# Reshaping a minibinder against a Bacteroidota thioesterase

Our target is a thioesterase from Bacteroidota.

Target sequence: MARVKIDMPSAYRFSCAIPVRIGDVNYGGHLGNDAVVSILHESRLQFLASIGCTELDAFGTAMIMADLAVLYKGEGFYGDILTVEVTADELTSAGFDLFYRISAERDGKTAVLAEAKTGMICFNYEQRKVARLPEALKQKLI

Starting binder: GDELTITRDGNTLTVTIDYDDGEKVLFIFQLFDDEDGEIIDALADVFDNNDDDDDELLEKLLAYVKKAKNVRVVRRQ

Here is the predicted structure of the unmutated complex.
Amino acid sequence: MARVKIDMPSAYRFSCAIPVRIGDVNYGGHLGNDAVVSILHESRLQFLASIGCTELDAFGTAMIMADLAVLYKGEGFYGDILTVEVTADELTSAGFDLFYRISAERDGKTAVLAEAKTGMICFNYEQRKVARLPEALKQKLI
Amino acid sequence: GDELTITRDGNTLTVTIDYDDGEKVLFIFQLFDDEDGEIIDALADVFDNNDDDDDELLEKLLAYVKKAKNVRVVRRQ
């Protein structure tokens, strides 16, 4: 079967540290695939906070995740402190992509555990409609 | 062998790929409102015509959802 690749950005504007908790580890003793998705969500919230917004309030609109792609490239373990790098790109009239790279220190070297992308769409919950990307949000993302 | 799994739960489409060498890929697509119904129907036709190999199914899926600009399939040699 053919391989899937994500064209990752060359640089990331934001990074945060997220520890692997015992609840993130699956029966096999490794960071679970679903826990990675939760960690991506946590990092997205921290990124948004760093530019002054939340998923529910981003300069006059909300946002929702329309899609997710994850490449699992390495194993994580309880006690790891994950570095999650986040950057926005691919802005449109109604949304943008977030790109993520998760890494941990392994034997004195950085090991990439996952690469990911989420498609984000600006959304008005009261009208239940896709909304225009606010100019103020756009200026924070570029 | 490599394994491709596609499941649907309401408006959520989940695609997993488990490669023989332990590499894994996950896609999640959130389908919303009536405009996504054409995508769902097109994907149902893809699954119902189960003569395609897994690479063809994956490429058709990514083309339909139009969210794959930075995601591509790399053919093995």
């Amino acid at each position: 079967m053919a391989r899937v690749k994500i064209d990752m950005p060359s640089a990331y504007r934001f990074s945060c540290a997220i520890p692997v908790r015992i609840g993130d580890v699956n029966y096999g003793g490794h960071l679970g695939n679903d826990a990675v998705v939760s960690i991506l969500h946590e990092s997205r919230l921290q990124f948004l906070a760093s530019i002054g917004c939340t998923e529910l309030d981003a300069f006059g609109t909300a946002m929702i995740m329309a899609d997710l792609a994850v490449l699992y490239k390495g194993e994580g373990f309880y006690g790891d402190i994950l570095t999650v790098e986040v950057t926005a790109d691919e802005l449109t009239s109604a949304g943008f992509d977030l790109f993520y790279r998760i890494s941990a220190e392994r034997d004195g070297k950085t090991a990439v555990l996952a690469e990911a992308k989420t498609g984000m769409i600006c959304f008005n919950y009261e009208q239940r409609k896709v909304a225009r990307l606010p100019e103020a949000l756009k200026q924070k993302l570029i | 062998g490599d394994e491709l799994t596609i499941t649907r739960d309401g408006n959520t489409l989940t695609v997993t790929i488990d490669y023989d060498d332990g590499e894994k890929v996950l896609f999640i697509f959130q389908l919303f409102d009536d405009e996504d119904g054409e995508i769902i129907d097109a994907l149902a036709d893809v699954f119902d015509n189960n003569d395609d190999d897994d690479d063809e199914l994956l490429e058709k899926l990514l083309a339909y959802v139009k969210k794959a600009k930075n995601v591509r399939v790399v053919r093995r040699q």

Every structure and binding effect here is a prediction from modelled interfaces, not a measurement.

## Design 1

We begin with Y19M/K69N/R75I. The predicted verdict is a loss. On the binder's second strand, Y19 lies against target M1, A2 and R3 and hydrogen-bonds to the nearby backbone. Methionine has no hydroxyl and keeps none of this. Loop residue N69, being uncharged, drops the salt bridge to target E90. I75 settles against target A2, but the binder moves and its hold on target M1 loosens.

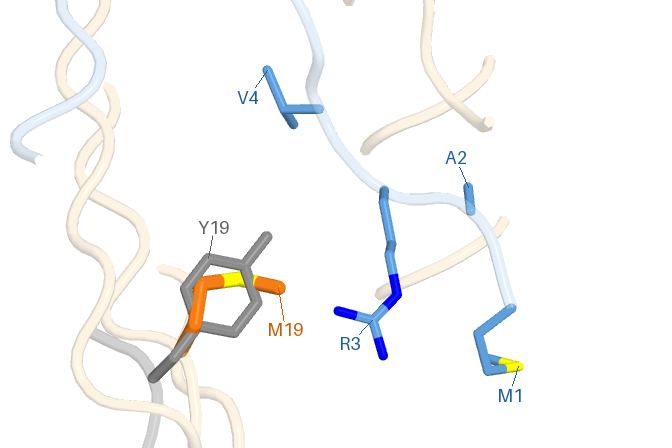
Y19M beside target M1, A2, R3 and V4, with the old side chain gray, the new one orange and target residues blue. In every panel, a dashed line is a polar contact in that particular model; the discussion ignores those that don't recur across predictions.

## Design 2

Versus the running best, still our starting binder, Q30N/D48V is predicted to bind about equally well. On the third strand, N30 preserves the backbone pairing with target A66 and adds a hydrogen bond to the backbone of target M65. Position 48, in the first helix, makes no lasting contact either way. We keep neither substitution.

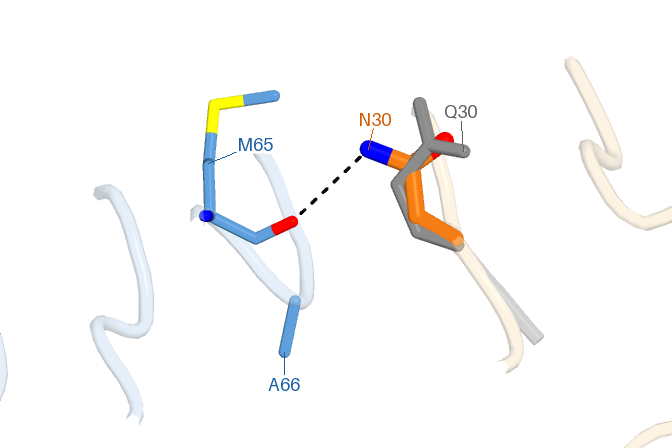
Q30N with target M65 and A66.

## Design 3

F29M/D54A/R72E weakens predicted binding. On the third strand, M29 only grazes target D67, where the phenylalanine ring rested. In the tail, E72 keeps its backbone bond to target K5, but reversing the charge removes the salt bridge to target D7. Helix residue 54 still touches target M1, so the other two substitutions are likelier culprits.

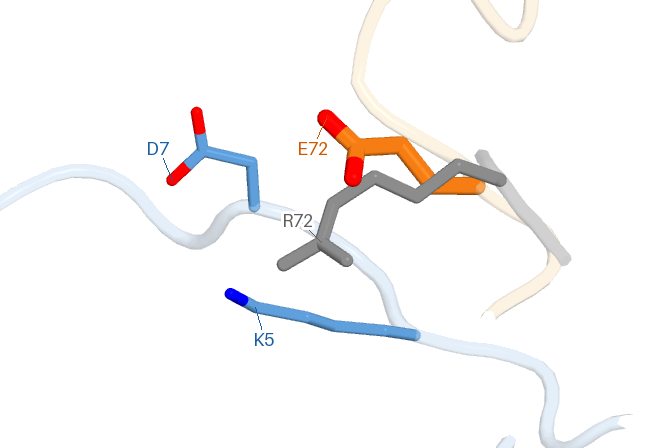
R72E with target K5 and D7.

## Design 4

The binder with Y19I/R72E/V74H is expected to bind far less avidly than the running best. I19 hardly reaches the target's N-terminus, and E72 again gives up target D7. H74 retains its backbone bond to target R3 but leaves target K5. As in design 1, replacing the tyrosine coincides with binder D2, L4 and I17 losing contacts to target M1.

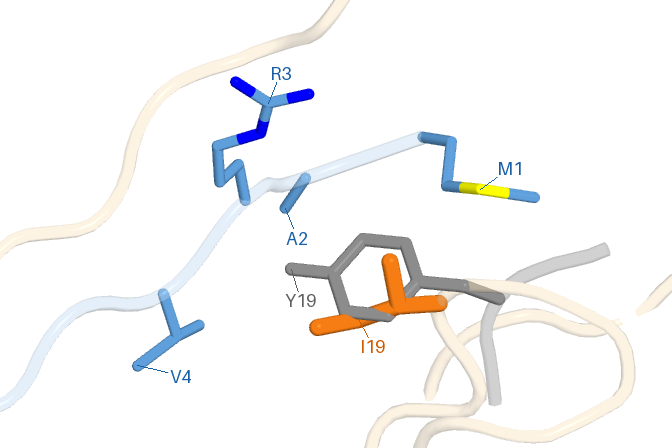
Y19I with target M1, A2, R3 and V4.

## Design 5

Next comes D55M/R76D, and the computed verdict is roughly neutral. D55, in the second helix, and R76, in the tail, both hydrogen-bond to the target's N-terminal backbone, while their replacements make no stable contact. Perhaps those bonds matter little, or removing R76's repulsion with target R3 compensates. The starting binder stays.

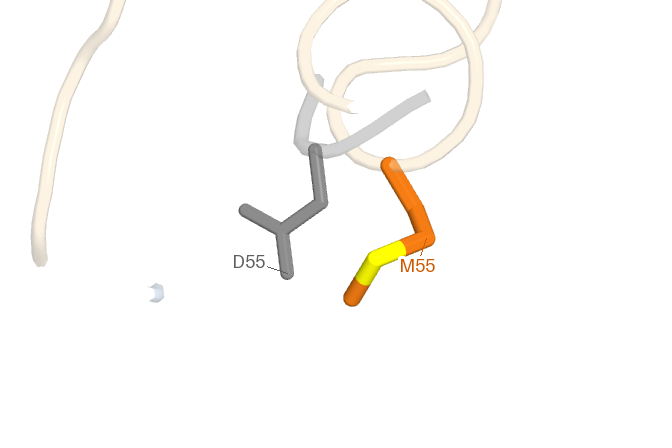
D55M, with the old binder overlaid on the new pose.

## Design 6

Against the running best, F27S/Q30M/V71D binds much worse in the model. On the third strand, F27 covers target V4 and A69, and serine is probably too small and polar to stand in. M30 keeps the pairing with target A66. D71 puts a charge where a loop valine skims a largely hydrophobic patch. The binder repositions, and its N70 loses the backbone bond to target D7.

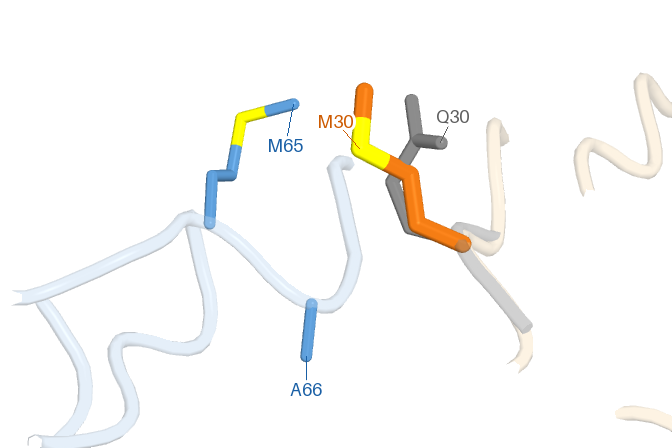
Q30M with target M65 and A66.

## Design 7

K24G/F27L/N70R strengthens predicted binding. Like asparagine, loop residue R70 pairs with the backbone of target D7 and contacts target E90 and F99. Its long, positive side chain also forms salt bridges with target D89 and E90, a plausible source of the gain. On the third strand, G24 keeps the backbone bond to target Y72, and L27 still covers target A69, though not V4. All three substitutions enter the running best.

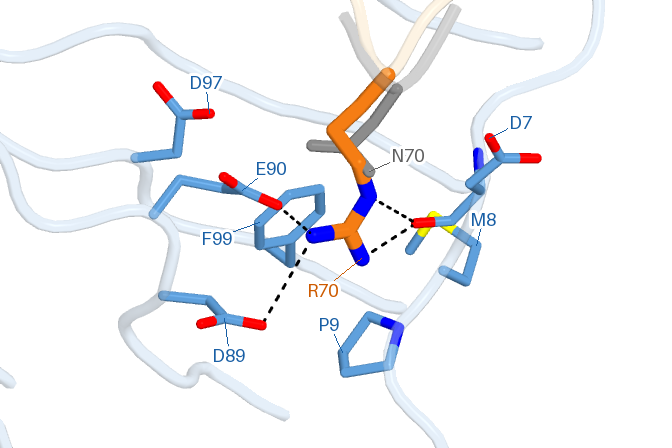
N70R with target D7, D89, E90 and F99 among its neighbours.

## Design 8

With Y19R/D21G/R70E, we expect far less avid binding than with the running best. Each substitution works against a target charge. R19 brings a positive group near target R3, and G21 removes a loop salt bridge to that same arginine. E70 loses all of R70's contacts, probably repelled by target D89 and E90.

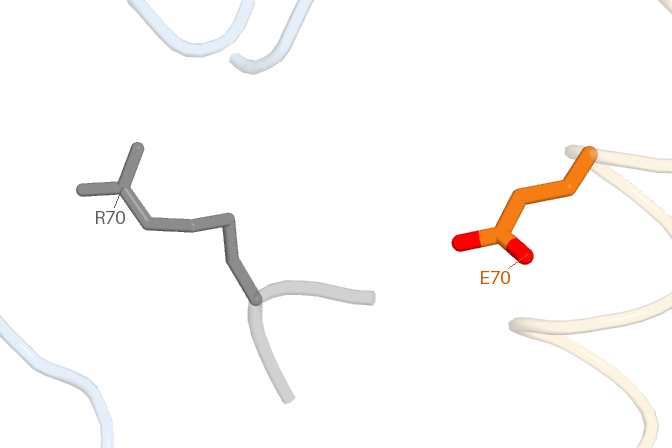
R70E, with the old binder overlaid on the new pose.

## Design 9

For E23G/L26M/V74Y, the predicted verdict is a large loss. On the third strand, G23 has no side chain to bridge to target R3 or touch target K73. M26 reproduces leucine's contacts with target V70 and Y72. In the tail, Y74 loses both the backbone bond to target R3 and the contact with target K5. Weaker anchoring around target R3 may explain the result.

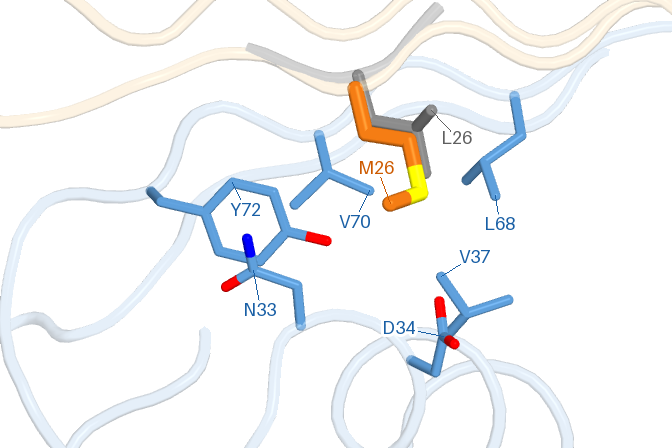
L26M with nearby target residues, including V70 and Y72.

## Design 10

Compared with the running best, V25Y/L26E/K69R is predicted to bind far worse. Yet on the third strand, Y25 adds a hydrogen bond to the backbone of target V4, and E26 adds one to target Y72. Loop residue R69 trades a salt bridge with target E90 for one with target D97. Binder R72 eases off target D7, but the contacts do not explain so large a drop. Partly burying E26's charge is one possibility.

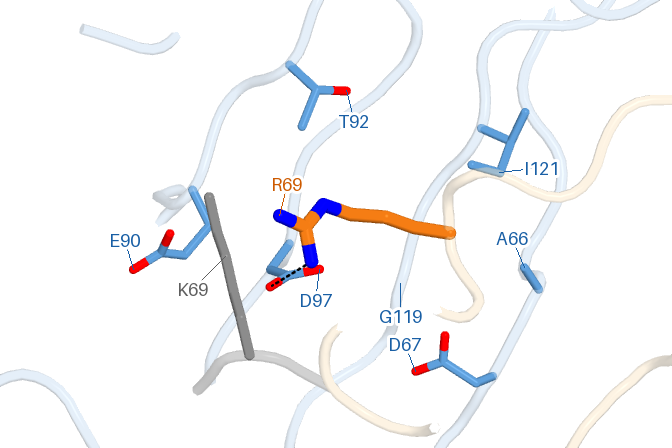
K69R with target residues including D67, E90 and D97, the old binder overlaid on the new pose.

## Design 11

V65L/A68P strengthens modelled binding. Neither original residue has a stable target contact. The longer L65, in the second helix, reaches target I6, A69 and K117, while P68 just brushes target T92 and may stiffen its loop.

The binder also resettles. It gives up some N-terminal target contacts, but the loop after its third strand now engages: D33 and E35 bond to target R128, and D34 meets target F123. We cannot divide the credit, and both substitutions join the running best.

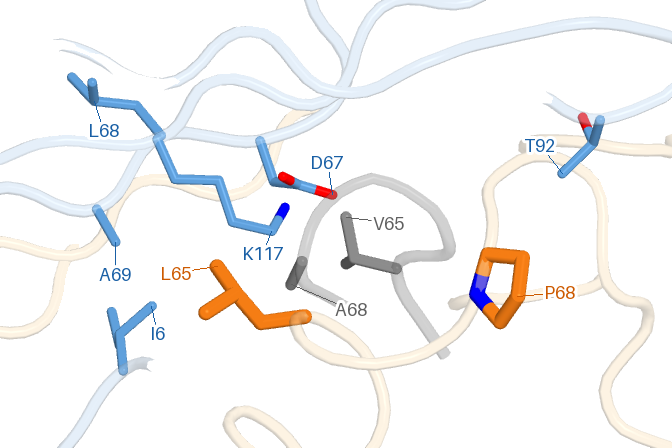
V65L/A68P with target residues including I6, A69, T92 and K117, the old binder overlaid on the new pose.

## Design 12

The binder with L65M/K66R/R76D is expected to bind about as avidly as the running best. M65 keeps target A69 but exchanges target I6 and K117 for D67. Its helix neighbour R66 leaves the backbone of target K5, gaining a salt bridge to target D97 and hydrogen bonds around target T92. Position 76 remains out of contact. The gains may offset contacts lost at target R128 and F123 as the binder moves. We carry nothing forward.

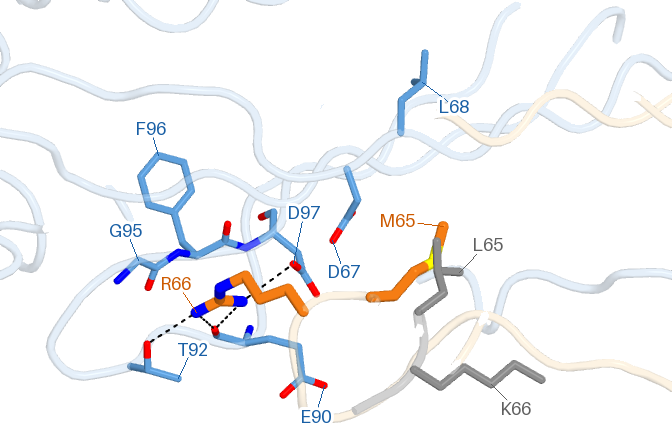
L65M/K66R with target residues including D67, T92 and D97, the old binder overlaid on the new pose.

## Design 13

Now take D34K/V74E. The computed verdict is a loss. In the shifted complex, E74 restores the tail's contacts with target R3 and K5. But K34 leaves target F123, and binder D33 and E35 lose bonds to target R128. A lysine may suit this loop poorly, since it faces a positive stretch of target.

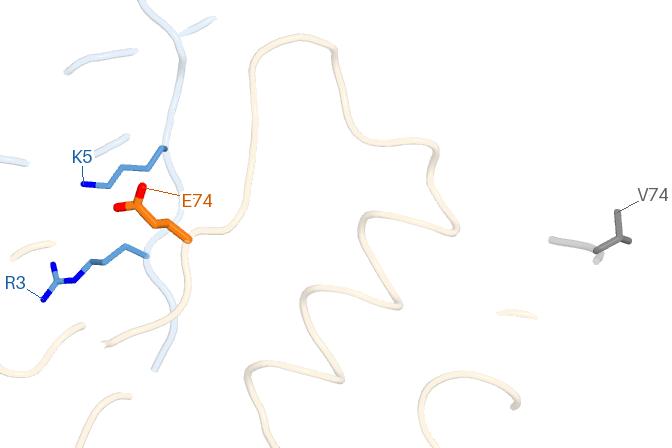
V74E with target R3 and K5, the old binder overlaid on the new pose.

## Design 14

Versus the running best, D34K/L65M is predicted to bind worse. K34 again loses target F123, and its loop lets go of target R128. M65 again misses target I6 and K117. D34K now appears in two weaker designs and L65M in a neutral one too, which points toward the lysine without isolating it.

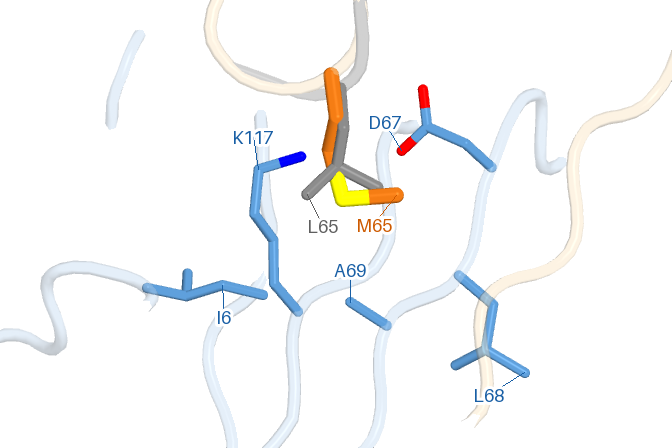
L65M with target I6, D67, L68, A69 and K117.

## Design 15

L4I/E35K weakens computed binding. On the first strand, I4 contacts target M1 just as leucine does. Loop residue E35, however, lies against target R128 and K129 and bridges to the arginine. K35 keeps none of this, as like charges would suggest, and binder D33, D34 and D36 lose contacts too.

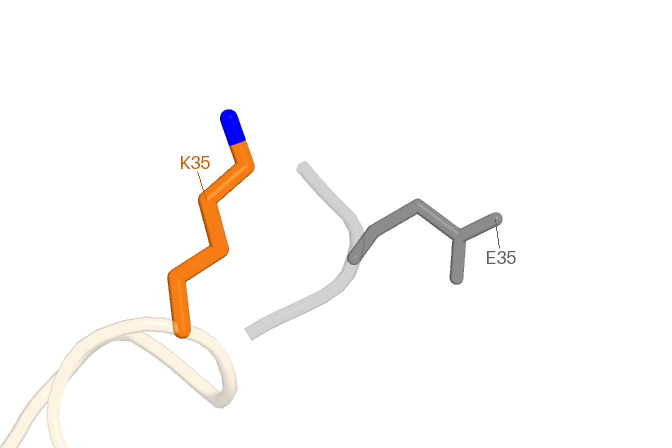
E35K, with the old binder overlaid on the new pose.

## Design 16

We expect the binder with I17V/V74E to bind less avidly than the running best. V17, on the second strand, still touches target M1, and E74 again engages target R3 and K5. The binder shifts, and its acidic loop loses contacts with target R128 and F123 despite being unchanged. Anchoring the tail may compete with seating that loop.

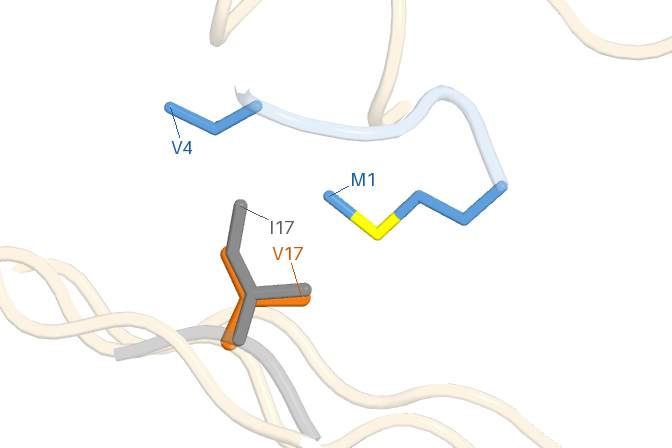
I17V with target M1 and V4.

## Design 17

For E23Y/P68S, the predicted verdict is a loss. Y23, on the third strand, trades the salt bridge to target R3 for contacts with target R3, V4 and L71. S68 replaces a rigid loop proline and only skims target D97 and K117. The binder moves and loses bonds to target R128. Lost charge or added flexibility could be responsible.

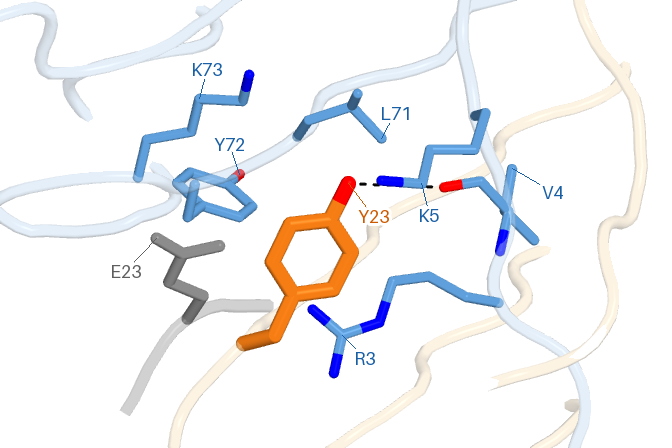
E23Y with target R3, V4, K5, L71, Y72 and K73.

## What this target wants

The overall best is design 11, carrying K24G/F27L/V65L/A68P/N70R. It is predicted to bind far better than the start, with a confidently modelled interface.

Final binder: GDELTITRDGNTLTVTIDYDDGEGVLLIFQLFDDEDGEIIDALADVFDNNDDDDDELLEKLLAYLKKPKRVRVVRRQ

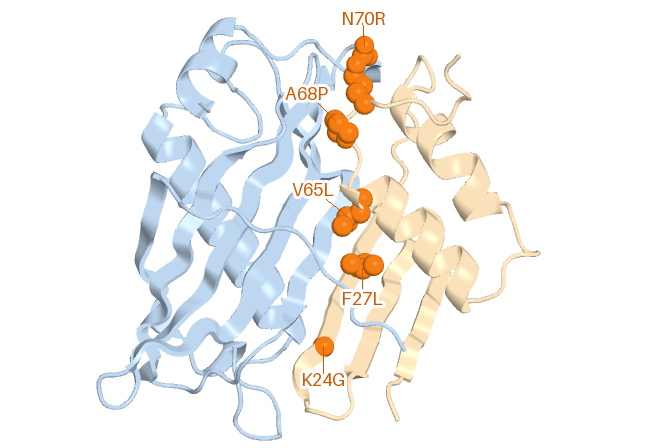
The final complex, with the target pale blue, the binder pale orange and side chains that differ from the start as orange spheres.

The predictions favor a binder strand, positions 24 to 30, whose backbone pairs with target Y72, V70, L68 and A66. Hydrophobic side chains suit positions 25 to 29, and L65 extends that surface toward target I6 and A69, with proline nearby at 68. At the target's N-terminus, they favor tyrosine at binder position 19 and acids at 21 and 23, facing target R3.

At the other end, they favor an acidic loop at binder positions 33 to 36, facing target R128 and K129, with hydrophobic I39 against target I121, F123 and V130. Binder K69 supplies a positive partner for target D67 and D97. R70 arrives with a predicted gain but has no stable contact in the final pose, so its role there is uncertain.

The predictions disfavor positive residues facing target R3 or R128, stripping the strand's hydrophobic side chains, and adding contacts that unseat the acidic loop without compensation. Because substitutions always come in groups here, each preference for a single position remains an inference.